# Editing a nanobody against a bacterial phosphoesterase

Target, a bacterial phosphoesterase: MTRLFITADIHGSLNTWMTIKGLMKPADCLVIAGDLFDTRYGNYSHTDFQPEFIKEDIQKLSQKVYYVYGNCDVPSFFPGYGSTLGFTTLGKNIFLHHGHGTPPIPENTDVIISGHTHCCCLEKKGAQVFMNPGSLTNPRNNVYTYGIIDKFKAEIWDLKTGRSLGAMDL

Starting nanobody, numbered sequentially along the chain: QVQLVESGGGLVQPGRSLRLSCAASGYTGSIVYAAWYRQAPGKQRELVASIISNGETYYADSVKGRFTISRDNGKNTVYLQMNSLKPEDTAVYYCNVIPPEYWGQGTQVTVSS

Here is the predicted structure of the unmutated complex.
């Protein structure tokens, strides 16, 4: 069954990148809500900071990738993307942005995915589901999370405990 | 309760080999990501090698061609074969597995003539 694997705020971490690839299933689509690389502020003296490796490796993935720039990404490092992305999958209209701005949300949007805060969030407001997957690299609340969306639900998972933190029916 | 137990560390001469093992007792899930980190005195902990569920590996440049990470598919055990050891490989080596995330207590490797 097709799933969306939802992440954000990787900030060039090789450890996080390898972990994400290990967690993904062959039929997953990868959704990244900005700050994948952080070549603007990243610390190149830190051995875990490997944005060039991640850039090359993501282009080799067989899975579909949905990605938007975050405020810490430099577009010329990984060109061809934008600050927002609307797409339809799983019978849902999805709007992806990083969250450092307040872009207008298209009227027919079912799911809004953002990052930036490094804190996971899953809410339902009327008919719309809002998800922030948090960060697997440097969560502000020390809770390392990612999101999973399938045909039936949106869900936040805690990496360190291996447990679901909550789900919303779609 | 899950415990990661590292073994195989010790004192060796340069050019020699060691094989580190990390046994995950009480672990009931499938290991998705496993890694060896090391930390020398006064330095940051660094990733040495990692392996994910599909067999894909990563190695730090300082150990490429000398170290090999592997896992036993049926036993939740992760290995690090360390060949052609150098004094700069001296460190405490830590095993890490996910999910859930667990760390071992570390095993000392000392390479000295």
């Amino acid at each position: 069954m097709t799933r969306l694997f939802i992440t954000a705020d990787i900030h060039g971490s090789l450890n996080t990148w390898m972990t994400i690839k290990g967690l993904m299933k062959p039929a997953d689509c990868l959704v990244i809500a900005g700050d994948l690389f952080d070549t603007r502020y990243g610390n190149y003296s830190h051995t875990d900071f490997q944005p060039e490796f991640i850039k090359e490796d993501i282009q080799k993935l067989s899975q579909k990738v949905y990605y938007v720039y975050g405020n810490c990404d430099v577009p010329s490092f990984f060109p061809g993307y934008g600050s927002t992305l609307g797409f339809t999958t799983l019978g849902k209209n999805i709007f992806l942005h990083h969250g450092h701005g307040t872009p207008p949300i298209p009227e027919n949007t079912d799911v809004i995915i953002s990052g930036h805060t490094h804190c996971c969030c899953l809410e339902k407001k009327g008919a719309q589901v809002f998800m922030n997957p948090g960060s697997l690299t440097n969560p502000r609340n020390n809770v390392y999370t990612y999101g999973i969306i399938d045909k039936f639900k949106a869900e936040i998972w805690d990496l360190k405990t291996g447990r679901s933190l909550g789900a919303m029916d779609l | 309760q899950v415990q990661l137990v590292e073994s195989g560390g010790g004192l060796v001469q340069p050019g020699r080999s060691l094989r580190l093992s990390c046994a995950a007792s009480g672990y009931t899930g499938s290991i998705v990501y496993a890694a060896w980190y090391r930390q020398a005195p006064g330095k940051q902990r660094e990733l040495v090698a990692s392996i994910i569920s599909n067999g894909e590996t990563y190695y730090a440049d300082s150990v490429k061609g000398r170290f090999t990470i592997s896992r036993d598919n049926g036993k939740n055990t992760v290995y690090l074969q360390m060949n052609s050891l150098k004094p700069e490989d001296t460190a405490v080596y830590y095993c890490n597995v996910i999910p859930p995330e667990y760390w071992g207590q570390g095993t000392q490797v000392t390479v000295s003539s």

Every structure and binding outcome here is computed rather than measured.

## Trial 1

What happens when the binder changes glutamate 56 to aspartate, tyrosine 58 to phenylalanine and glutamate 101 to glycine? In CDR2, Glu56 forms a salt bridge with target Lys21, and Tyr58 rests on target Leu14 and Phe53. In CDR3, Glu101 holds target Lys160 through a salt bridge and a backbone hydrogen bond.

Prediction: Computed binding goes down, so the starting design remains the current lead. Asp56 keeps its salt bridge and Phe58 adds target Gln50, but Gly101 makes no lasting contact. Releasing Lys160 may be the cost, though the edits cannot be judged separately.

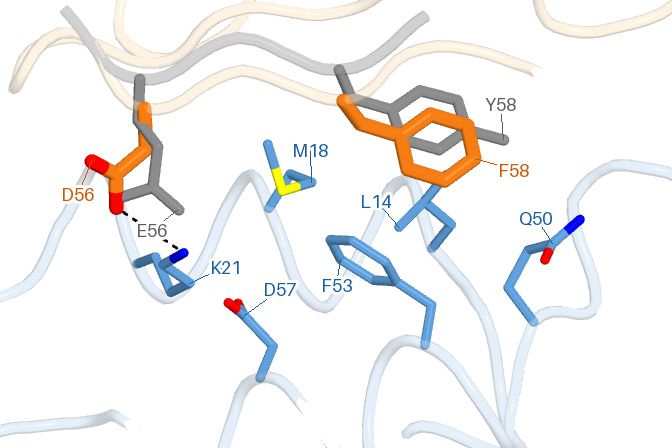
Tyrosine 58 to phenylalanine and glutamate 56 to aspartate near target Leu14, Lys21 and Phe53, with old side chains gray, new ones orange and target residues blue. Dashes in these pictures mark polar contacts in a single prediction; the text follows the consensus of the predictions, so the two can differ.

## Trial 2

Does changing proline 99 to alanine matter? This CDR3 proline only grazes target Leu23 and Leu159.

Prediction: The edit is expected to enhance affinity, and it joins the current lead. Ala99 grazes the same residues, so contacts do not explain the gain. Removing proline's ring may let the loop settle more comfortably.

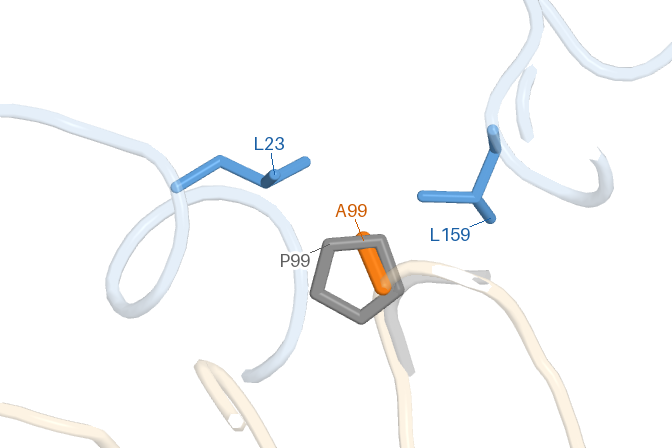
Proline 99 to alanine beside target Leu23 and Leu159.

## Trial 3

How does the binder respond to changing serine 53 to phenylalanine? Ser53, in CDR2, hydrogen-bonds to the backbone of target Gly22, on a helix.

Prediction: A large predicted loss follows, and no reliable bound arrangement emerges. Phenylalanine has no hydroxyl to make that bond, and its ring is probably too bulky so near the helix.

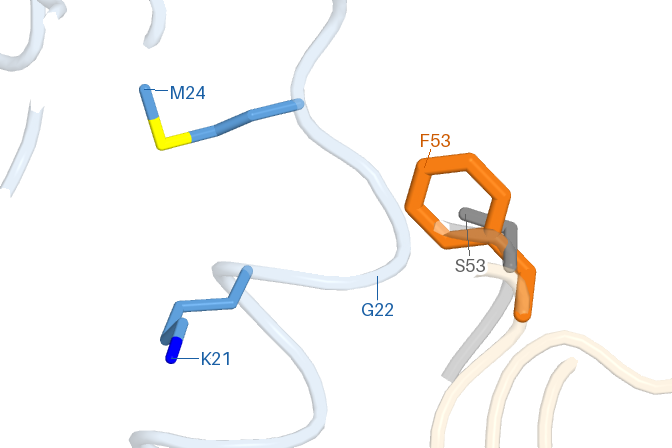
Serine 53 to phenylalanine near target Lys21, Gly22 and Met24.

## Trial 4

What about serine 50 to glutamate? This small CDR2 residue lies at the edge of contact with target Met18.

Prediction: Computed binding drops sharply, leaving the binder's placement uncertain. A longer, charged side chain would plausibly be crowded against nonpolar surface with nothing to offset its charge.

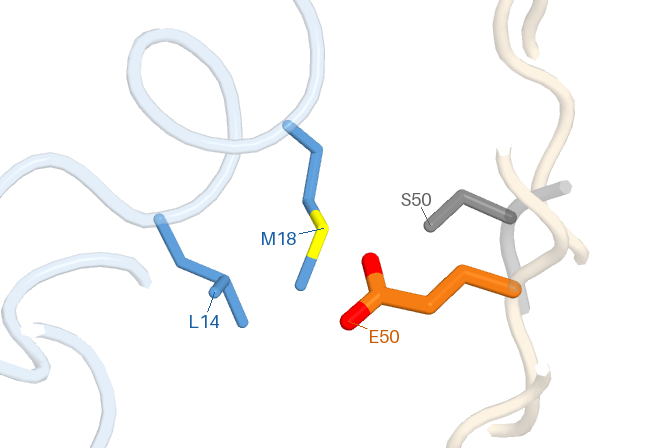
Serine 50 to glutamate near target Leu14 and Met18.

## Trial 5

What does changing isoleucine 52 to glutamine do? Ile52, in CDR2, lies against the target helix at Met18, Lys21 and Gly22.

Prediction: It is expected to reduce affinity greatly, and the complex cannot be modelled with confidence. A flexible, polar amide is probably a poor substitute for a branched hydrocarbon fitted to this surface.

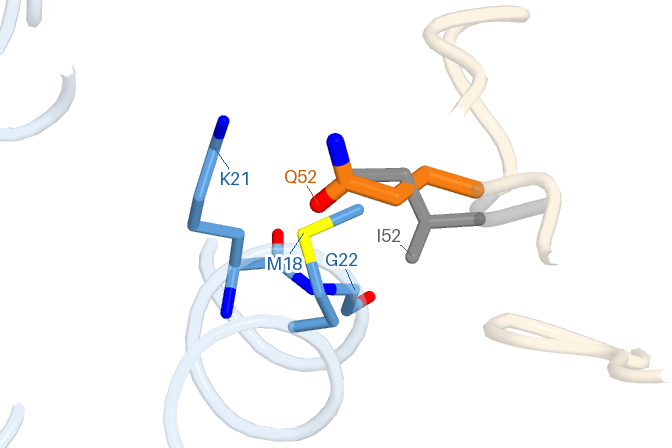
Isoleucine 52 to glutamine beside target Met18, Lys21 and Gly22.

## Trial 6

How do valine 32 to leucine, serine 50 to leucine and isoleucine 52 to asparagine act together? Val32, in CDR1, sits on target Gly22 and Leu23. Ser50 skims target Met18, while Ile52 covers Met18, Lys21 and Gly22.

Prediction: The result is a large predicted loss. Leu32 meets target Leu23 and Leu159, Leu50 reaches Leu14 and Met18, and Asn52 hydrogen-bonds to the Met18 backbone. Neither Leu32 nor Asn52 rests on Gly22, however, and binder Glu101 loses its backbone bond. The new contacts apparently cannot replace the original fit.

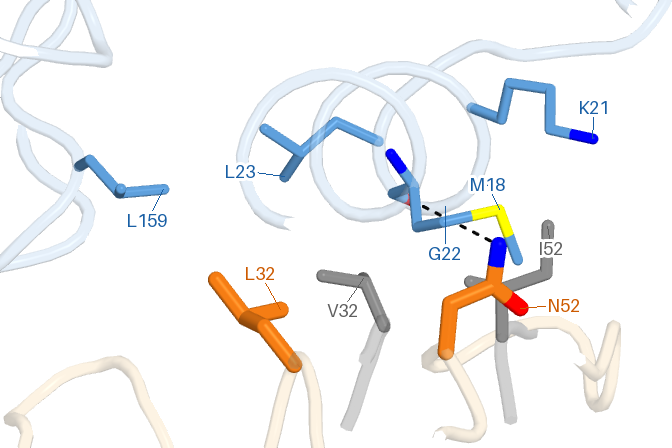
Isoleucine 52 to asparagine and valine 32 to leucine near target Met18, Gly22, Leu23 and Leu159.

## Trial 7

What follows from changing valine 32 to threonine? Val32 nestles against target Gly22 and Leu23, and threonine has nearly the same shape.

Prediction: Computed binding falls steeply. Thr32 only brushes those residues. Trading a methyl for a hydroxyl likely spoils a close nonpolar contact, so shape alone seems insufficient.

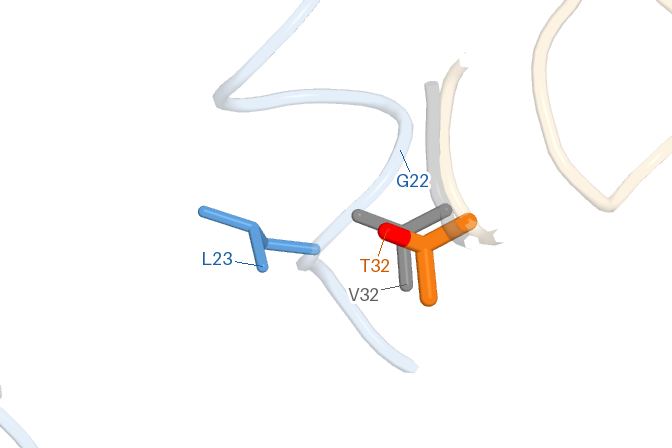
Valine 32 to threonine beside target Gly22 and Leu23.

## Trial 8

What is the effect of tyrosine 33 to histidine? Tyr33, in CDR1, hydrogen-bonds to target Asn15 and leans on Met18.

Prediction: This is a predicted gain, and His33 enters the current lead. It lies against target Asn15, Met18 and Thr19, and hydrogen-bonds to Thr19. The smaller ring seems to suit this partly polar stretch of helix, offering both a flat face and nitrogens for bonding.

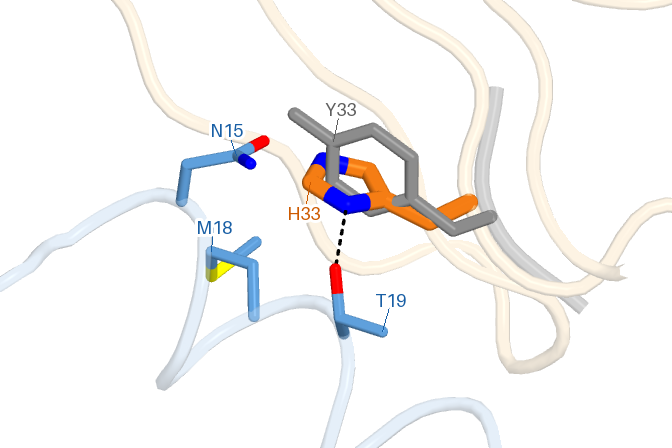
Tyrosine 33 to histidine among target Asn15, Met18 and Thr19.

## Trial 9

What comes of combining serine 50 to alanine, isoleucine 52 to glutamine and tyrosine 58 to leucine? In the current lead, Ser50 is just within reach of target Met18, Ile52 spans Met18, Lys21 and Gly22, and Tyr58 contacts Leu14 and Phe53.

Prediction: Computed binding goes far down, with no dependable docking position. Gln52 did similar damage alone in trial 5, so this says little about the other edits.

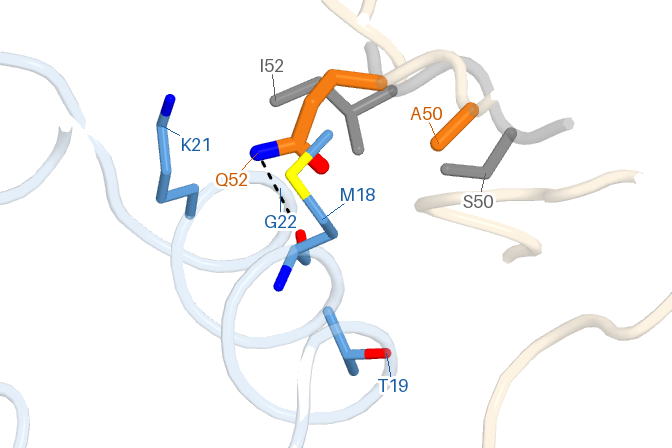
Isoleucine 52 to glutamine and serine 50 to alanine near target Met18, Thr19, Lys21 and Gly22.

## Trial 10

How does CDR2 take isoleucine 52 to valine, threonine 57 to glutamine and tyrosine 58 to phenylalanine? Ile52 covers target Met18, Lys21 and Gly22, Thr57 scarcely meets Met18, and Tyr58 rests on Leu14 and Phe53.

Prediction: Together they are expected to reduce affinity substantially. Val52 keeps only target Met18, Gln57 stays peripheral, and Phe58 adds Gln50. Binder Ser53 and Glu101 lose their hydrogen bonds to the target backbone. Valine may be too short, although its effect is not isolated.

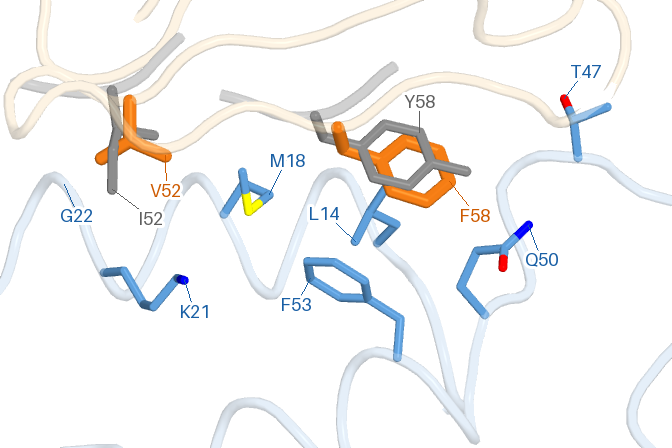
Tyrosine 58 to phenylalanine and isoleucine 52 to valine near target Leu14, Met18, Lys21, Gly22 and Phe53.

## Trial 11

What does glutamate 101 to leucine do by itself? Glu101 lies against target Lys160, a loop residue, pairing with both its charge and its backbone.

Prediction: Computed binding declines. Leu101 still touches Lys160, but the salt bridge and backbone bond are gone. In this setting, nonpolar contact with the lysine alone seems too little compensation.

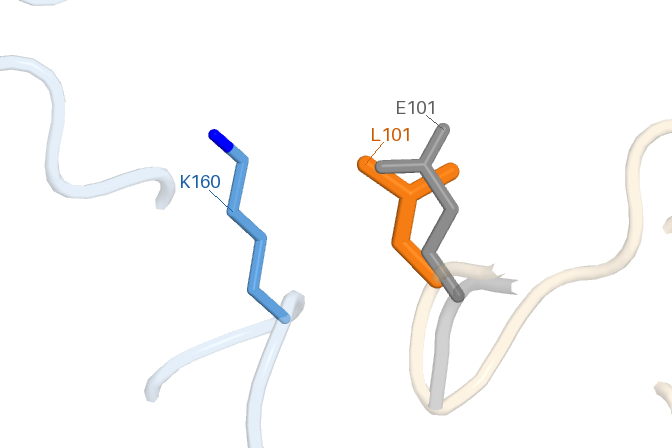
Glutamate 101 to leucine beside target Lys160.

## Trial 12

How does valine 32 to leucine fare alone? Val32 contacts target Gly22 and Leu23, and leucine is one carbon larger.

Prediction: The predicted loss is large. Leu32 merely grazes Gly22, while binder Ser53 loses its hydrogen bond and Glu101 its salt bridge. The larger side chain may push the binder off the helix. With trial 7, this suggests that both size and nonpolar character matter here.

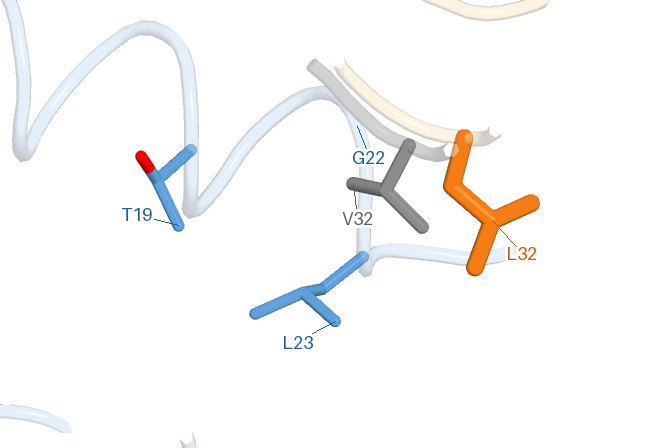
Valine 32 to leucine near target Thr19, Gly22 and Leu23.

## Trial 13

What happens on changing histidine 33 to aspartate? His33 sits against target Asn15, Met18 and Thr19, with a hydrogen bond to Thr19.

Prediction: Computed binding plunges, and no trustworthy complex is obtained. Aspartate probably gives up the ring's packing while burying a negative charge against uncharged residues.

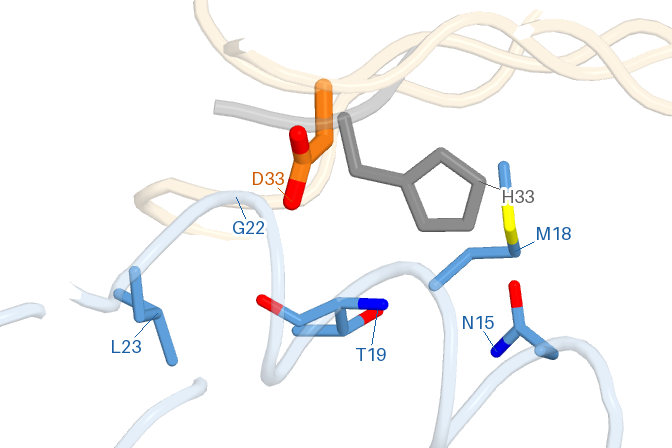
Histidine 33 to aspartate, with the variant laid onto the earlier design's pose, near target Asn15, Met18 and Thr19.

## Trial 14

Does threonine 57 to tyrosine make a difference? Thr57, in CDR2, has only marginal contact with target Met18.

Prediction: The edit is expected to reduce affinity markedly. Tyr57 finds no stable partner, the binder shifts, and Ser53 and Glu101 lose their bonds to the target backbone. Local contacts do not explain why, though the ring may disturb the shape of CDR2.

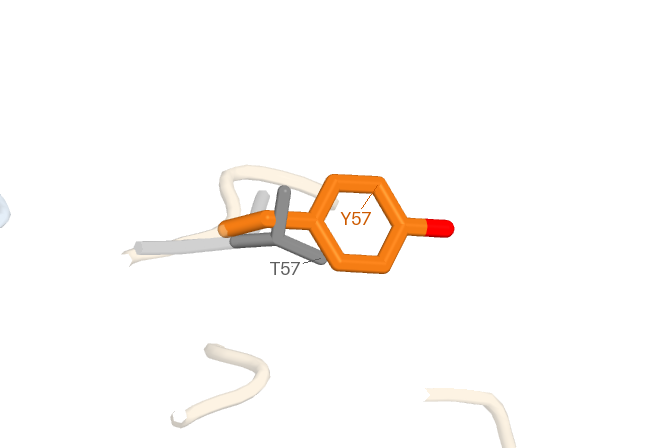
Threonine 57 to tyrosine, with the old binder laid onto the new pose and no target residue close enough to draw.

## Trial 15

And histidine 33 to serine? The His33 ring covers target Asn15, Met18 and Thr19 and hydrogen-bonds to the last of these.

Prediction: Computed binding goes down, though less than with aspartate. Ser33 hardly reaches Thr19. A small neutral residue likely leaves the space unfilled but avoids the cost of a buried charge.

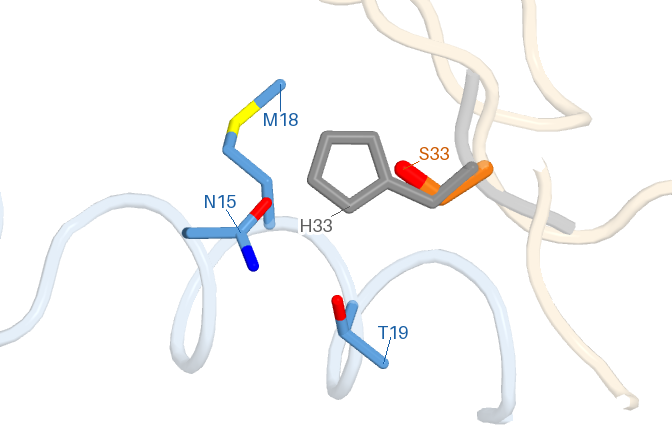
Histidine 33 to serine near target Asn15, Met18 and Thr19.

## Trial 16

What results from tyrosine 58 to leucine, isoleucine 98 to asparagine and glutamate 101 to leucine? Tyr58 rests on target Leu14 and Phe53, Ile98 in CDR3 touches Leu159, and Glu101 pairs with Lys160.

Prediction: The combination is expected to enhance affinity, and all three edits pass into the current lead. The binder shifts: Leu58 adds target Met18, Asn98 keeps Leu159, and Leu101 contacts Tyr144, Leu159 and Lys160. Binder Tyr27, Thr28 and His33 gain hydrogen bonds to the backbones of target Leu159, Thr161 and Asn15, respectively.

Leu101 alone was a predicted loss, so the new position may be what gives it enough nonpolar surface to cover. No single edit can take the credit.

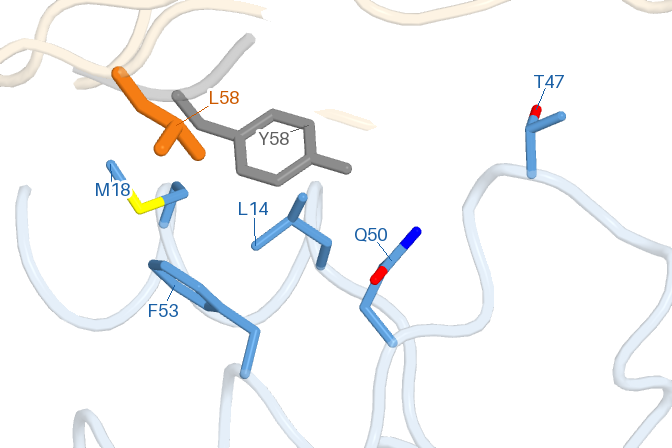
Tyrosine 58 to leucine near target Leu14, Met18 and Phe53.

## Trial 17

What does proline 100 to leucine bring? In the current lead, this CDR3 proline rests on target Tyr144.

Prediction: Computed binding is about the same, and Pro100 stays. Leu100 reaches target Leu159 and Lys160, but binder Leu101 lets go of Leu159 and Ala99 loses its backbone bond to target Thr19. The gains and losses appear to cancel.

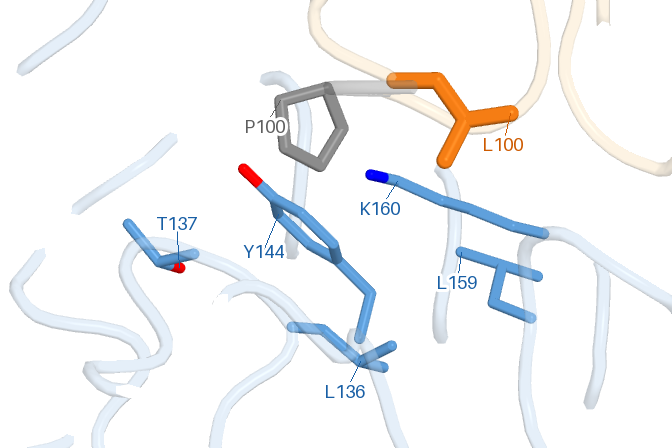
Proline 100 to leucine near target Tyr144, Leu159 and Lys160.

## Trial 18

How do serine 53 to tyrosine, alanine 99 to phenylalanine and proline 100 to phenylalanine play out? Ser53 bonds to the backbone of target Gly22. Ala99 touches target Asn15 and bonds through its backbone to Thr19, while Pro100 meets Tyr144.

Prediction: A large predicted loss results, with no credible binding geometry. The rings may overcrowd the interface. An aromatic residue at position 53 was already damaging in trial 3, so the CDR3 edits cannot be blamed individually.

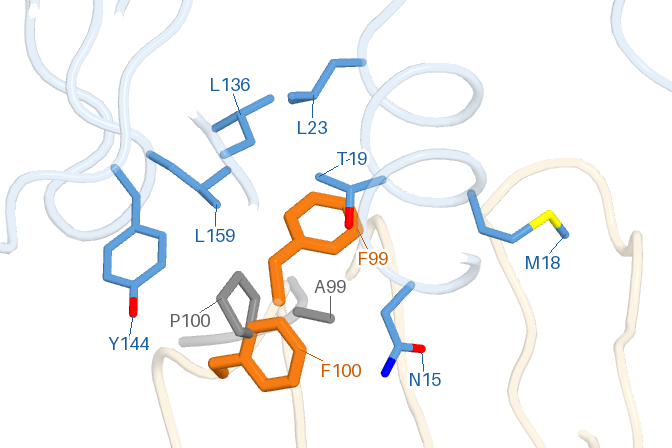
Alanine 99 to phenylalanine and proline 100 to phenylalanine near target Asn15, Thr19, Tyr144 and Leu159.

## The final design

The best design overall comes from trial 16: QVQLVESGGGLVQPGRSLRLSCAASGYTGSIVHAAWYRQAPGKQRELVASIISNGETLYADSVKGRFTISRDNGKNTVYLQMNSLKPEDTAVYYCNVNAPLYWGQGTQVTVSS

It carries tyrosine 33 to histidine, tyrosine 58 to leucine, isoleucine 98 to asparagine, proline 99 to alanine and glutamate 101 to leucine. Its predicted binding is far better than that of the starting nanobody, and its interface is modelled with confidence.

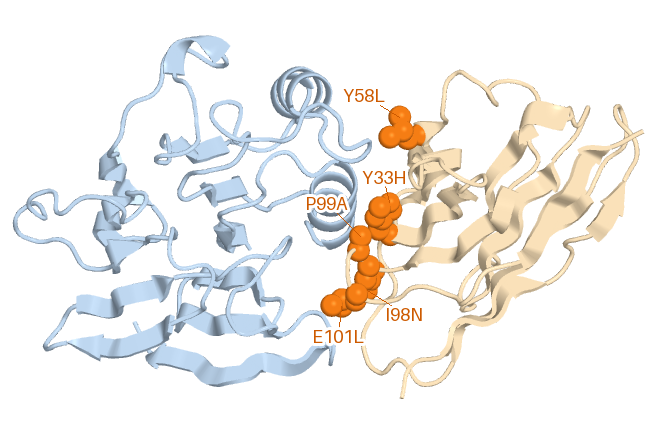
The whole final complex, with the target pale blue, the binder pale orange and side chains that differ from the start as orange spheres.

## What this target wants

Along the target helix from Leu14 to Leu23, the predictions favor closely fitted side chains. Binder Val32 and Ile52 supply branched nonpolar contacts around target Gly22, and a small Ser53 bonds to its backbone. A compact polar ring, His33, suits target Asn15, Met18 and Thr19. At the edges, binder Glu56 pairs with target Lys21, and Leu58 covers Leu14, Met18 and Phe53.

Toward target Tyr144 and the loop from Leu159 to Thr161, the predictions favor nonpolar packing supported by hydrogen bonds to the target backbone. Binder Leu101 is favored only alongside Leu58 and Asn98, and otherwise glutamate does better. Alanine is preferred over proline at binder position 99, while position 100 accepts proline or leucine.

The predictions argue against negative charge at binder positions 33 and 50, large rings at 53 and 57, and polar replacements at 32 and 52. Even valine 32 to leucine is disfavored, so preserving the fit against the helix appears to matter more than adding bulk.